# Side-chain edits in a minibinder against an Arthrobacter STAS/SEC14 domain-containing protein

Target, a STAS/SEC14 domain-containing protein from Arthrobacter: MIRLTWQPGTIVEVEDAQDVLESSFLFVDSVPYAILIDLGGIFSISAAASYAFADDHRVLAAAMLGDTPVDRVLAAQSSRAIHSTRLFSSEPDAVAWLAGYLLGE

Starting binder: GPDYIISAKFAISDGPKPPLESLLPDNKELKKKMAEFKKQMEEIAERYDALVEAGASEEEIEAVEAEFQALFDKIFVVFRKLLEAIAAAAQ

A model of the two together, with the target as the first chain:
């Protein structure tokens, strides 16, 4: 399980999404992974970036961490991902949910 | 693997959240535009929440999601132009 943390005020373009996906895969030594995504730094995200995240086959599950109305809209847009994706307001709950994918597949 | 990977916009880690600082320029027009867009995003997102709470139709919810994405597309255009202008003025 890995954590993605965005720099505060980030505008996520497609190149940034590609960098995240490549860096995540390298970080785990090129195996499928579960990811915790902290939404707190994102100011906005392009449609192309959202599609890049949604289409990644290497992600087993994505838990998004956020508790604002904006975070809920961002999470709704991610519901179209090819992998399991879910929003949590509690980091312990998100971690427990992700651990189920690492153990059970 | 490593404890973390840090780039200009994000960090990948397998532990606690690493400290990240904003690299956005300290610019009045940029900050004003960010506040305006943040207010617009919050207004649309609050309408989204209200529709979900009321059990609105899938079509109504999708329309608000599309409105939110249209705002993001506008933000990219405006913000890119502002950042380019700020960088040019610094030369």

Every structure and outcome described here was computed, and none comes from a binding experiment.

Candidate 1. S22→T/A45→Y came out far behind the starting design in the prediction. The binder's A45, in helix 1, had rested against target P69 and V70, while loop residue S22 only grazed target Q7 and P8. The variant had no reliable placement. Tyrosine may be too bulky for alanine's place, although the two edits were not separated.

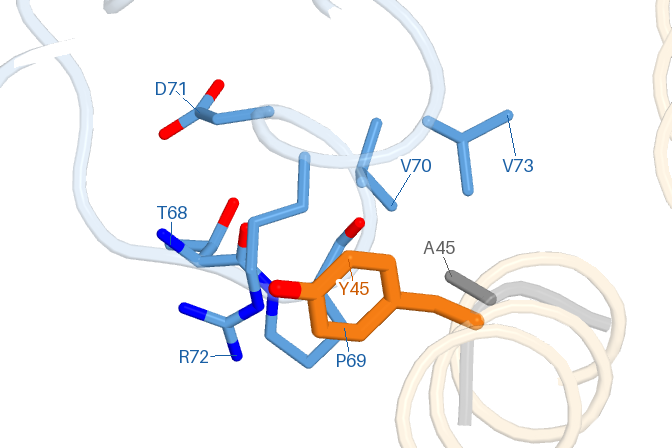
A45→Y overlaid on the earlier pose near target P69 and V70, with the old side chain gray, the new one orange and target residues blue. Only one of the repeated predictions is pictured each time, with dashes for its possible hydrogen bonds; the text counts only contacts that most of the models share.

Candidate 2. With M34→E/I75→Y, the modelled interface deteriorated. Binder M34 in helix 1 and I75 in helix 2 had both touched target F43, with the isoleucine also reaching target S44. No dependable pose emerged. Either a charge or a bulky ring could have disturbed the nonpolar packing around the target's phenylalanine.

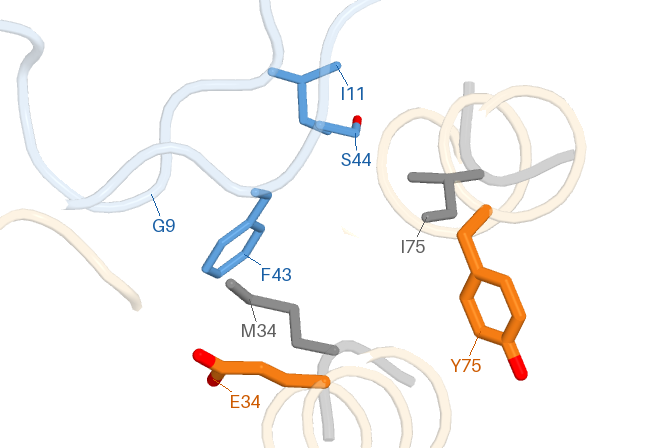
M34→E/I75→Y with target G9, I11, F43 and S44.

Candidate 3. F10→I/E42→D fell far behind in the prediction. Binder F10, on strand 2, had lain among target L4, W6, D19, V20 and S23, whereas E42 in helix 1 scarcely reached target V70. Losing the ring is therefore the likelier cause, but the edits came together and the new pose was uncertain.

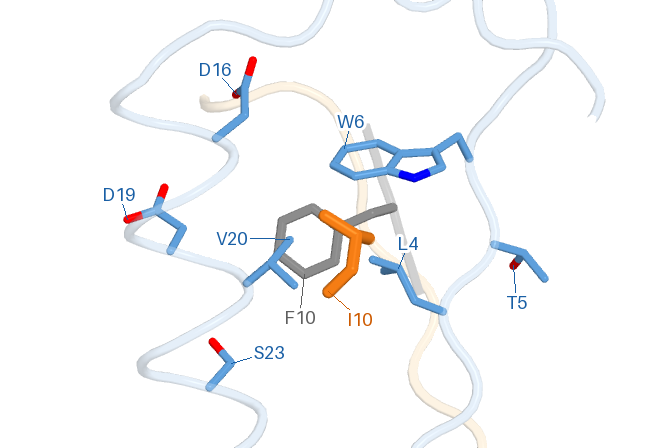
F10→I with target L4, W6, D19, V20 and S23.

Candidate 4. K9→I made the modelled interface deteriorate sharply. This binder loop lysine had formed a salt bridge with target D16, touched T10 and hydrogen-bonded to the backbones of Q7 and I11. The variant could not be placed with confidence. Isoleucine has neither the charge nor the reach of lysine, which probably explains the loss.

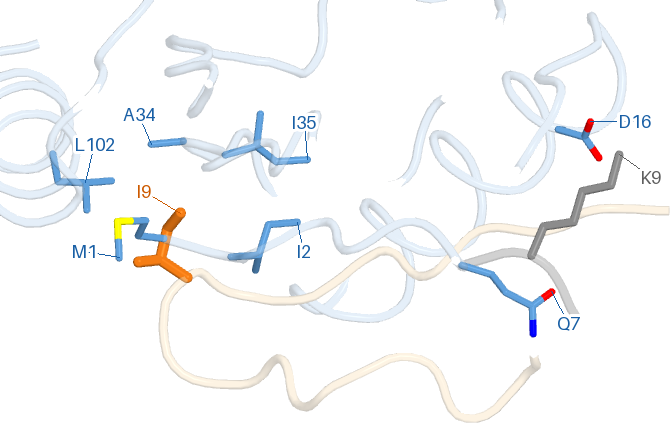
K9→I overlaid on the earlier pose, with target residues including Q7 and D16.

Candidate 5. Y4→E/S13→E came out behind in the prediction. Binder Y4, on strand 1, had brushed target F27, and S13, on strand 2, had paired backbone to backbone with target R3. Glutamate can in principle make the same backbone bond, and with no trustworthy new pose, the contacts leave this result unexplained.

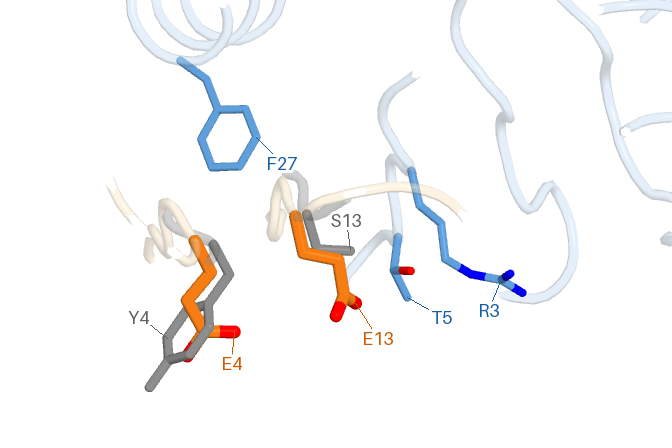
Y4→E/S13→E with target R3, T5 and F27.

Candidate 6. Under K9→V/M34→I, the modelled interface deteriorated greatly. No reliable pose remained to show whether binder position 34 still met target F43. Valine, like isoleucine in candidate 4, cannot replace the lysine's salt bridge to target D16, so the edit at position 9 may have been enough.

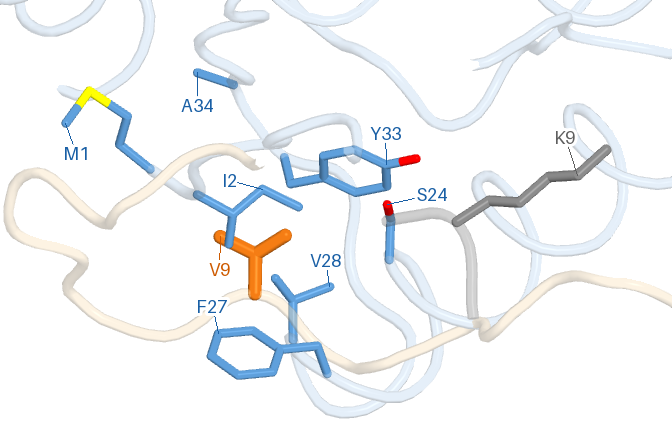
K9→V overlaid on the earlier pose, with target residues including I2, S24 and F27.

Candidate 7. F10→Y/F72→Q came out far ahead in the prediction and became the running best. Binder Y10 kept the ring's packing and added hydrogen bonds to target D19 and S23. In helix 2, F72 had leaned on target S44, I45 and L74; Q72 stayed against I45 and hydrogen-bonded to its backbone and to target Q77. Both edits plausibly gave partners to polar target groups, and neither can take the credit alone.

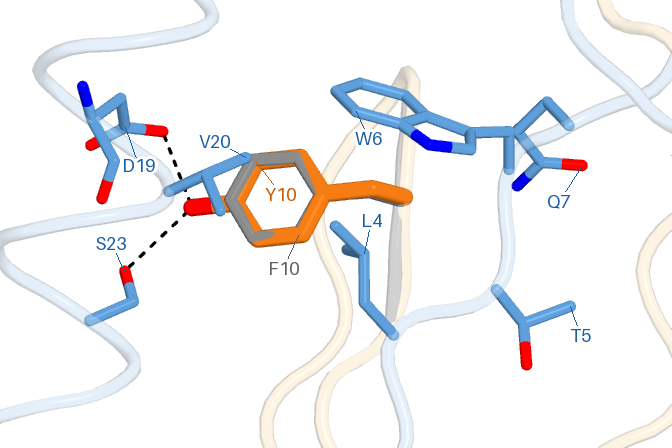
F10→Y with target L4, W6, D19, V20 and S23.

Candidate 8. L20→F/D49→K finished far behind the new running best in the prediction. In the binder's loop, F20 kept leucine's contacts with target T5, W6 and Q7 and added P8. In helix 1, D49 had touched target P69 and formed a salt bridge with R72, which the lysine hardly reached. Charge reversal is the natural suspect, though binder K17 also lost its salt bridge to target D38.

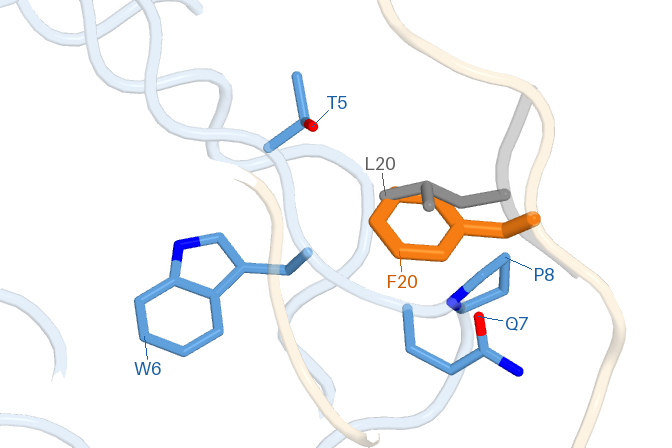
L20→F with target T5, W6, Q7 and P8.

Candidate 9. Y48→F/F68→H caused the modelled interface to deteriorate. Binder position 48, in helix 1, still lay against target R72, V73 and A76 without its hydroxyl. In helix 2, F68 had covered target V73 and L74, but histidine reached only V73, and neighbouring Q69 lost its hydrogen bond to target Q77. A smaller, more polar ring may suit this hydrophobic patch less well.

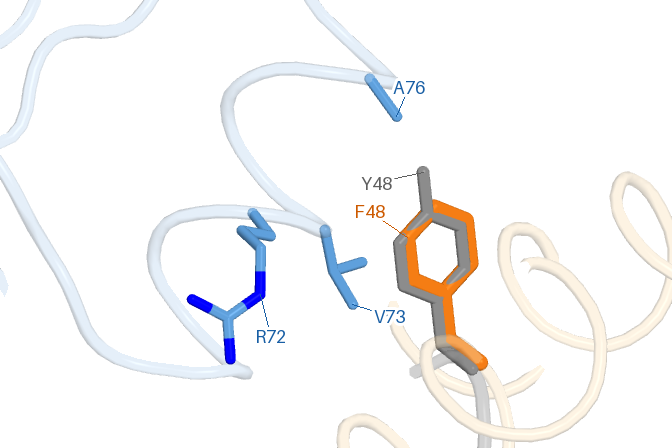
Y48→F with target R72, V73 and A76.

Candidate 10. Y10→P/P16→Q came out behind in the prediction. Binder P10 gave up tyrosine's packing and its hydrogen bonds to target D19 and S23, merely skimming Q7 and T10. Loop position 16 lost a faint contact with target R3, and the binder shifted, breaking the backbone pairing of its K9 with target Q7. Proline lacks both an aromatic ring and a backbone NH, so it probably fits this strand poorly.

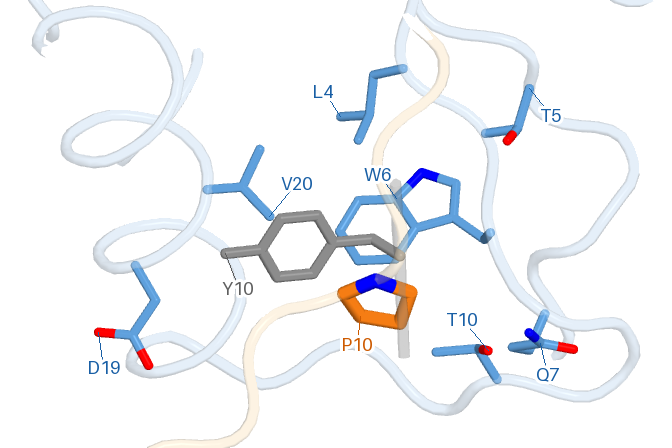
Y10→P with target L4, W6, Q7, T10 and D19.

Candidate 11. With F76→N, the modelled interface improved, and the edit joined the running best. The phenylalanine, in binder helix 2, had by now been touching only target E13. Asparagine nestled against target I11, E13 and S44 and hydrogen-bonded to E13, S44 and the backbone of V12. A small amide seems to match these polar groups better than a large nonpolar ring.

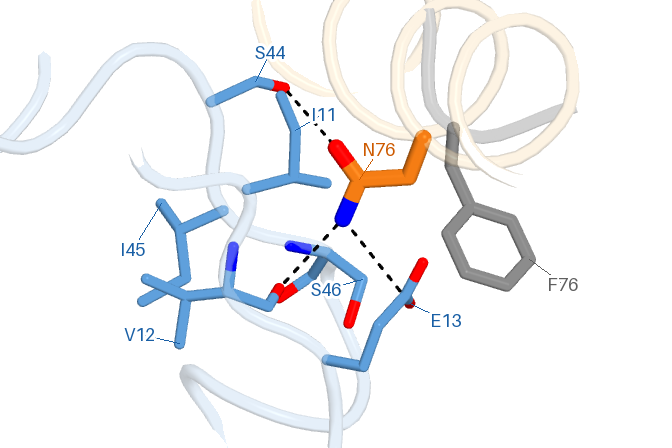
F76→N with target I11, V12, E13 and S44.

Candidate 12. E65→K finished about level in the prediction and was not kept. Binder E65, in helix 2, had only grazed target A76 and Q77, whereas K65 touched and hydrogen-bonded to both. Binder Q69, however, lost its own bond to target Q77, so gain and loss may have cancelled.

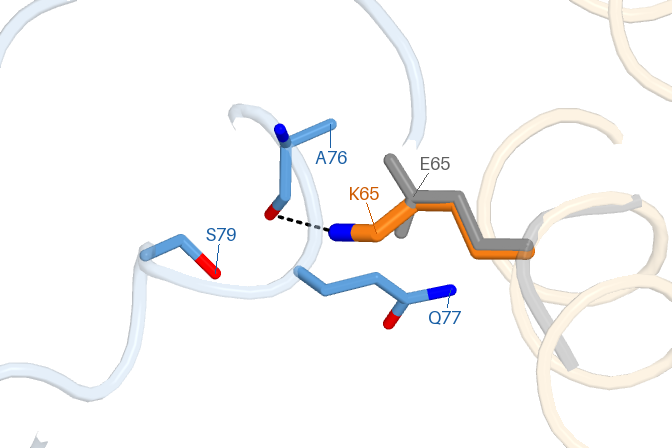
E65→K with target A76, Q77 and S79.

Candidate 13. After M41→V/R80→E, the modelled interface deteriorated steeply. Binder M41, in helix 1, had reached target F43, but the shorter valine met V70 instead. In helix 2, R80 had been in faint contact with target E13, and glutamate put a like charge beside it. Lost packing and repulsion could both have contributed.

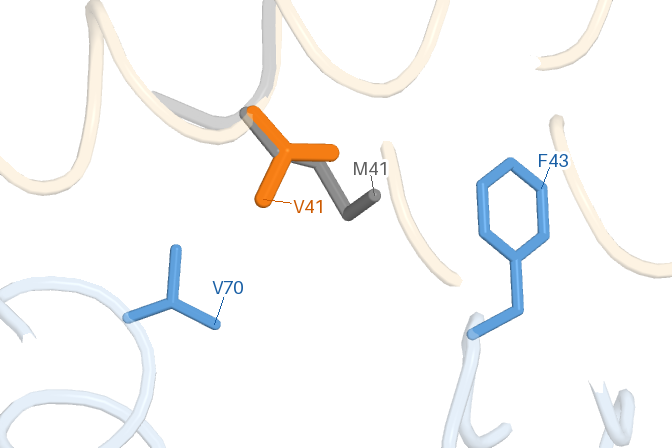
M41→V with target F43 and V70.

Candidate 14. I5→D left the modelled interface about as good as before and was not carried forward. On binder strand 1, isoleucine had touched target S23 and F27, and aspartate retained only F27. Tolerance of so different a side chain suggests that this position contributes little.

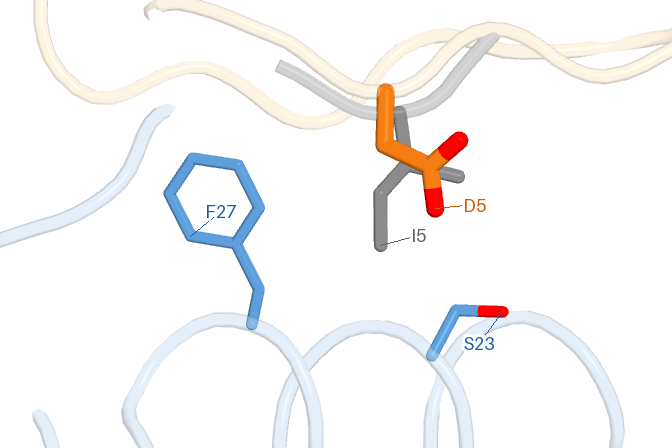
I5→D with target S23 and F27.

Candidate 15. A45→T/Q72→V came out far behind in the prediction. No convincing pose was found. Valine cannot make the side-chain hydrogen bonds that binder Q72 had offered target I45 and Q77, and threonine may have crowded target P69 and V70. Nonpolar phenylalanine at binder position 72 had still allowed a pose, so lost hydrogen bonds are probably not the whole explanation.

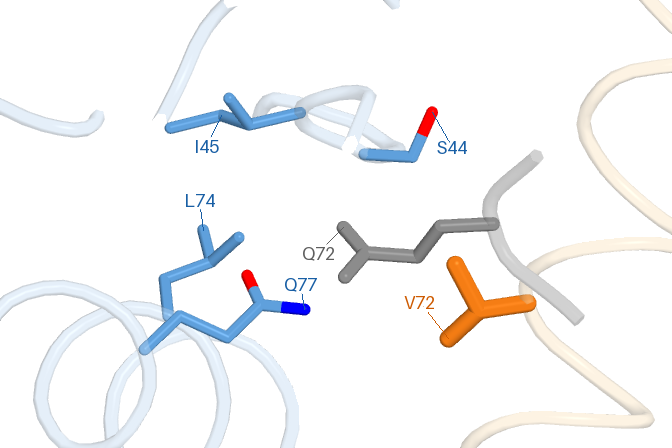
Q72→V with target S44, I45, L74 and Q77.

Candidate 16. With A45→D/E46→I, the modelled interface deteriorated severely. Binder E46 had made only marginal contact with target P69, while A45 had sat against both P69 and V70. The pose was lost, as with both earlier replacements of this alanine. That pattern suggests a tight nonpolar space, although each replacement came with a second edit.

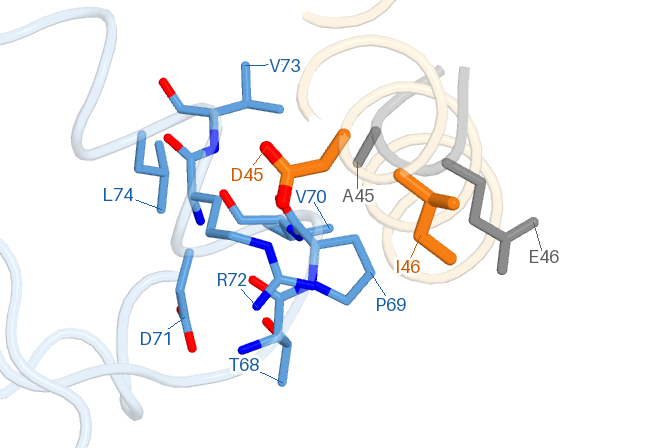
A45→D/E46→I overlaid on the earlier pose near target P69, V70 and R72.

Candidate 17. L20→F/E21→A drew roughly level in the prediction, leaving the running best unchanged. Binder F20 again added target P8, although L24 lost contact with target G9. Loop position 21 held target Q7 through its backbone, a bond that alanine preserved. The tolerance of F20 here points further toward D49→K as the trouble in candidate 8.

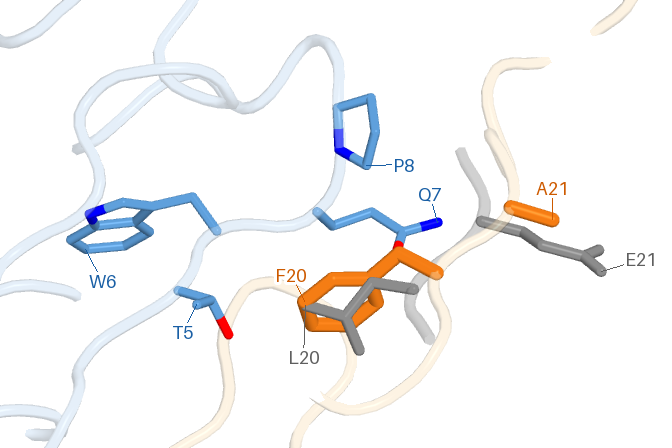
L20→F/E21→A with target T5, W6, Q7 and P8.

Candidate 18. K17→S/F79→M came out ahead in the prediction, and both edits were kept. Binder loop residue K17 had lain along target R3 and T5 and formed a salt bridge with D38; serine kept only T5, adding a hydrogen bond to it. In helix 2, M79 retained phenylalanine's contact with target I11 but not F43. These contacts do not readily explain the gain or show which edit produced it.

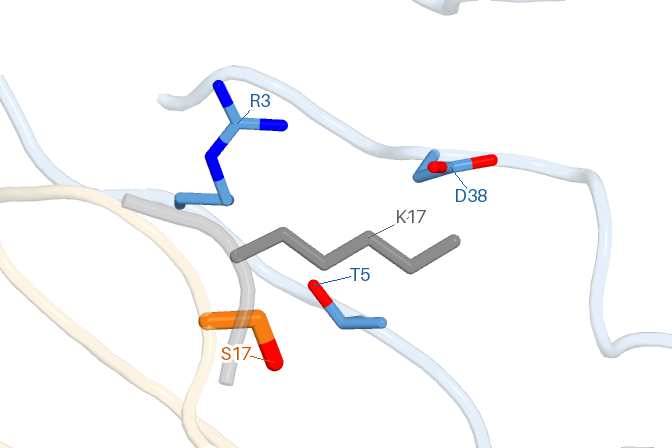
K17→S with target R3, T5 and D38.

The best design overall carried F10→Y/K17→S/F72→Q/F76→N/F79→M. It came out far ahead of the start in the prediction, with a confidently modelled interface.

Final binder: GPDYIISAKYAISDGPSPPLESLLPDNKELKKKMAEFKKQMEEIAERYDALVEAGASEEEIEAVEAEFQALQDKINVVMRKLLEAIAAAAQ

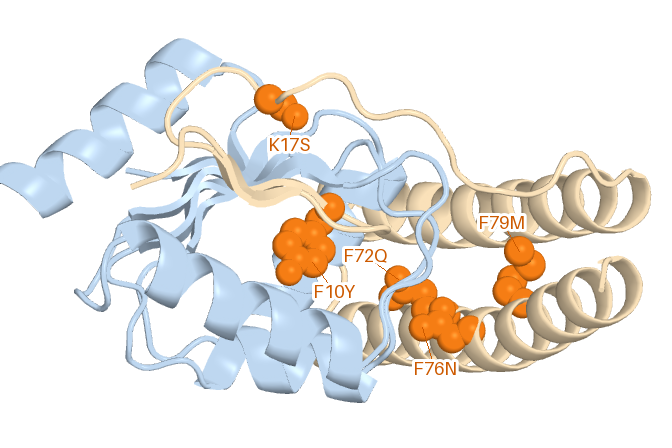
The whole final complex, with the target pale blue, the binder pale orange and side chains that differ from the start as orange spheres.

The predictions favor a binder that pairs its backbone with target R3, T5 and Q7 and anchors that stretch with two side chains. One is lysine at binder position 9, reaching target D16. The other is an aromatic ring at position 10, with tyrosine also able to hydrogen-bond to target D19 and S23.

Along the binder's helices, they favor nonpolar side chains at 34, 41 and 75 around target F43, alanine at 45 against target P69 and V70, phenylalanine at 68 over target V73 and L74, and aspartate at 49 opposite target R72. Amides at binder positions 72 and 76 suit the polar groups around target E13, S44, I45 and Q77. Serine at 17 and methionine at 79 were favored as a pair, while binder positions 5, 20, 21 and 65 showed some latitude.

The predictions argue against branched hydrophobic residues at binder position 9, loss of the aromatic ring at 10, larger side chains at 45, and like charges facing target R72 or E13. Of these preferences, only those at binder positions 9 and 76 rest on single edits; the others are inferred from paired edits and their modelled contacts.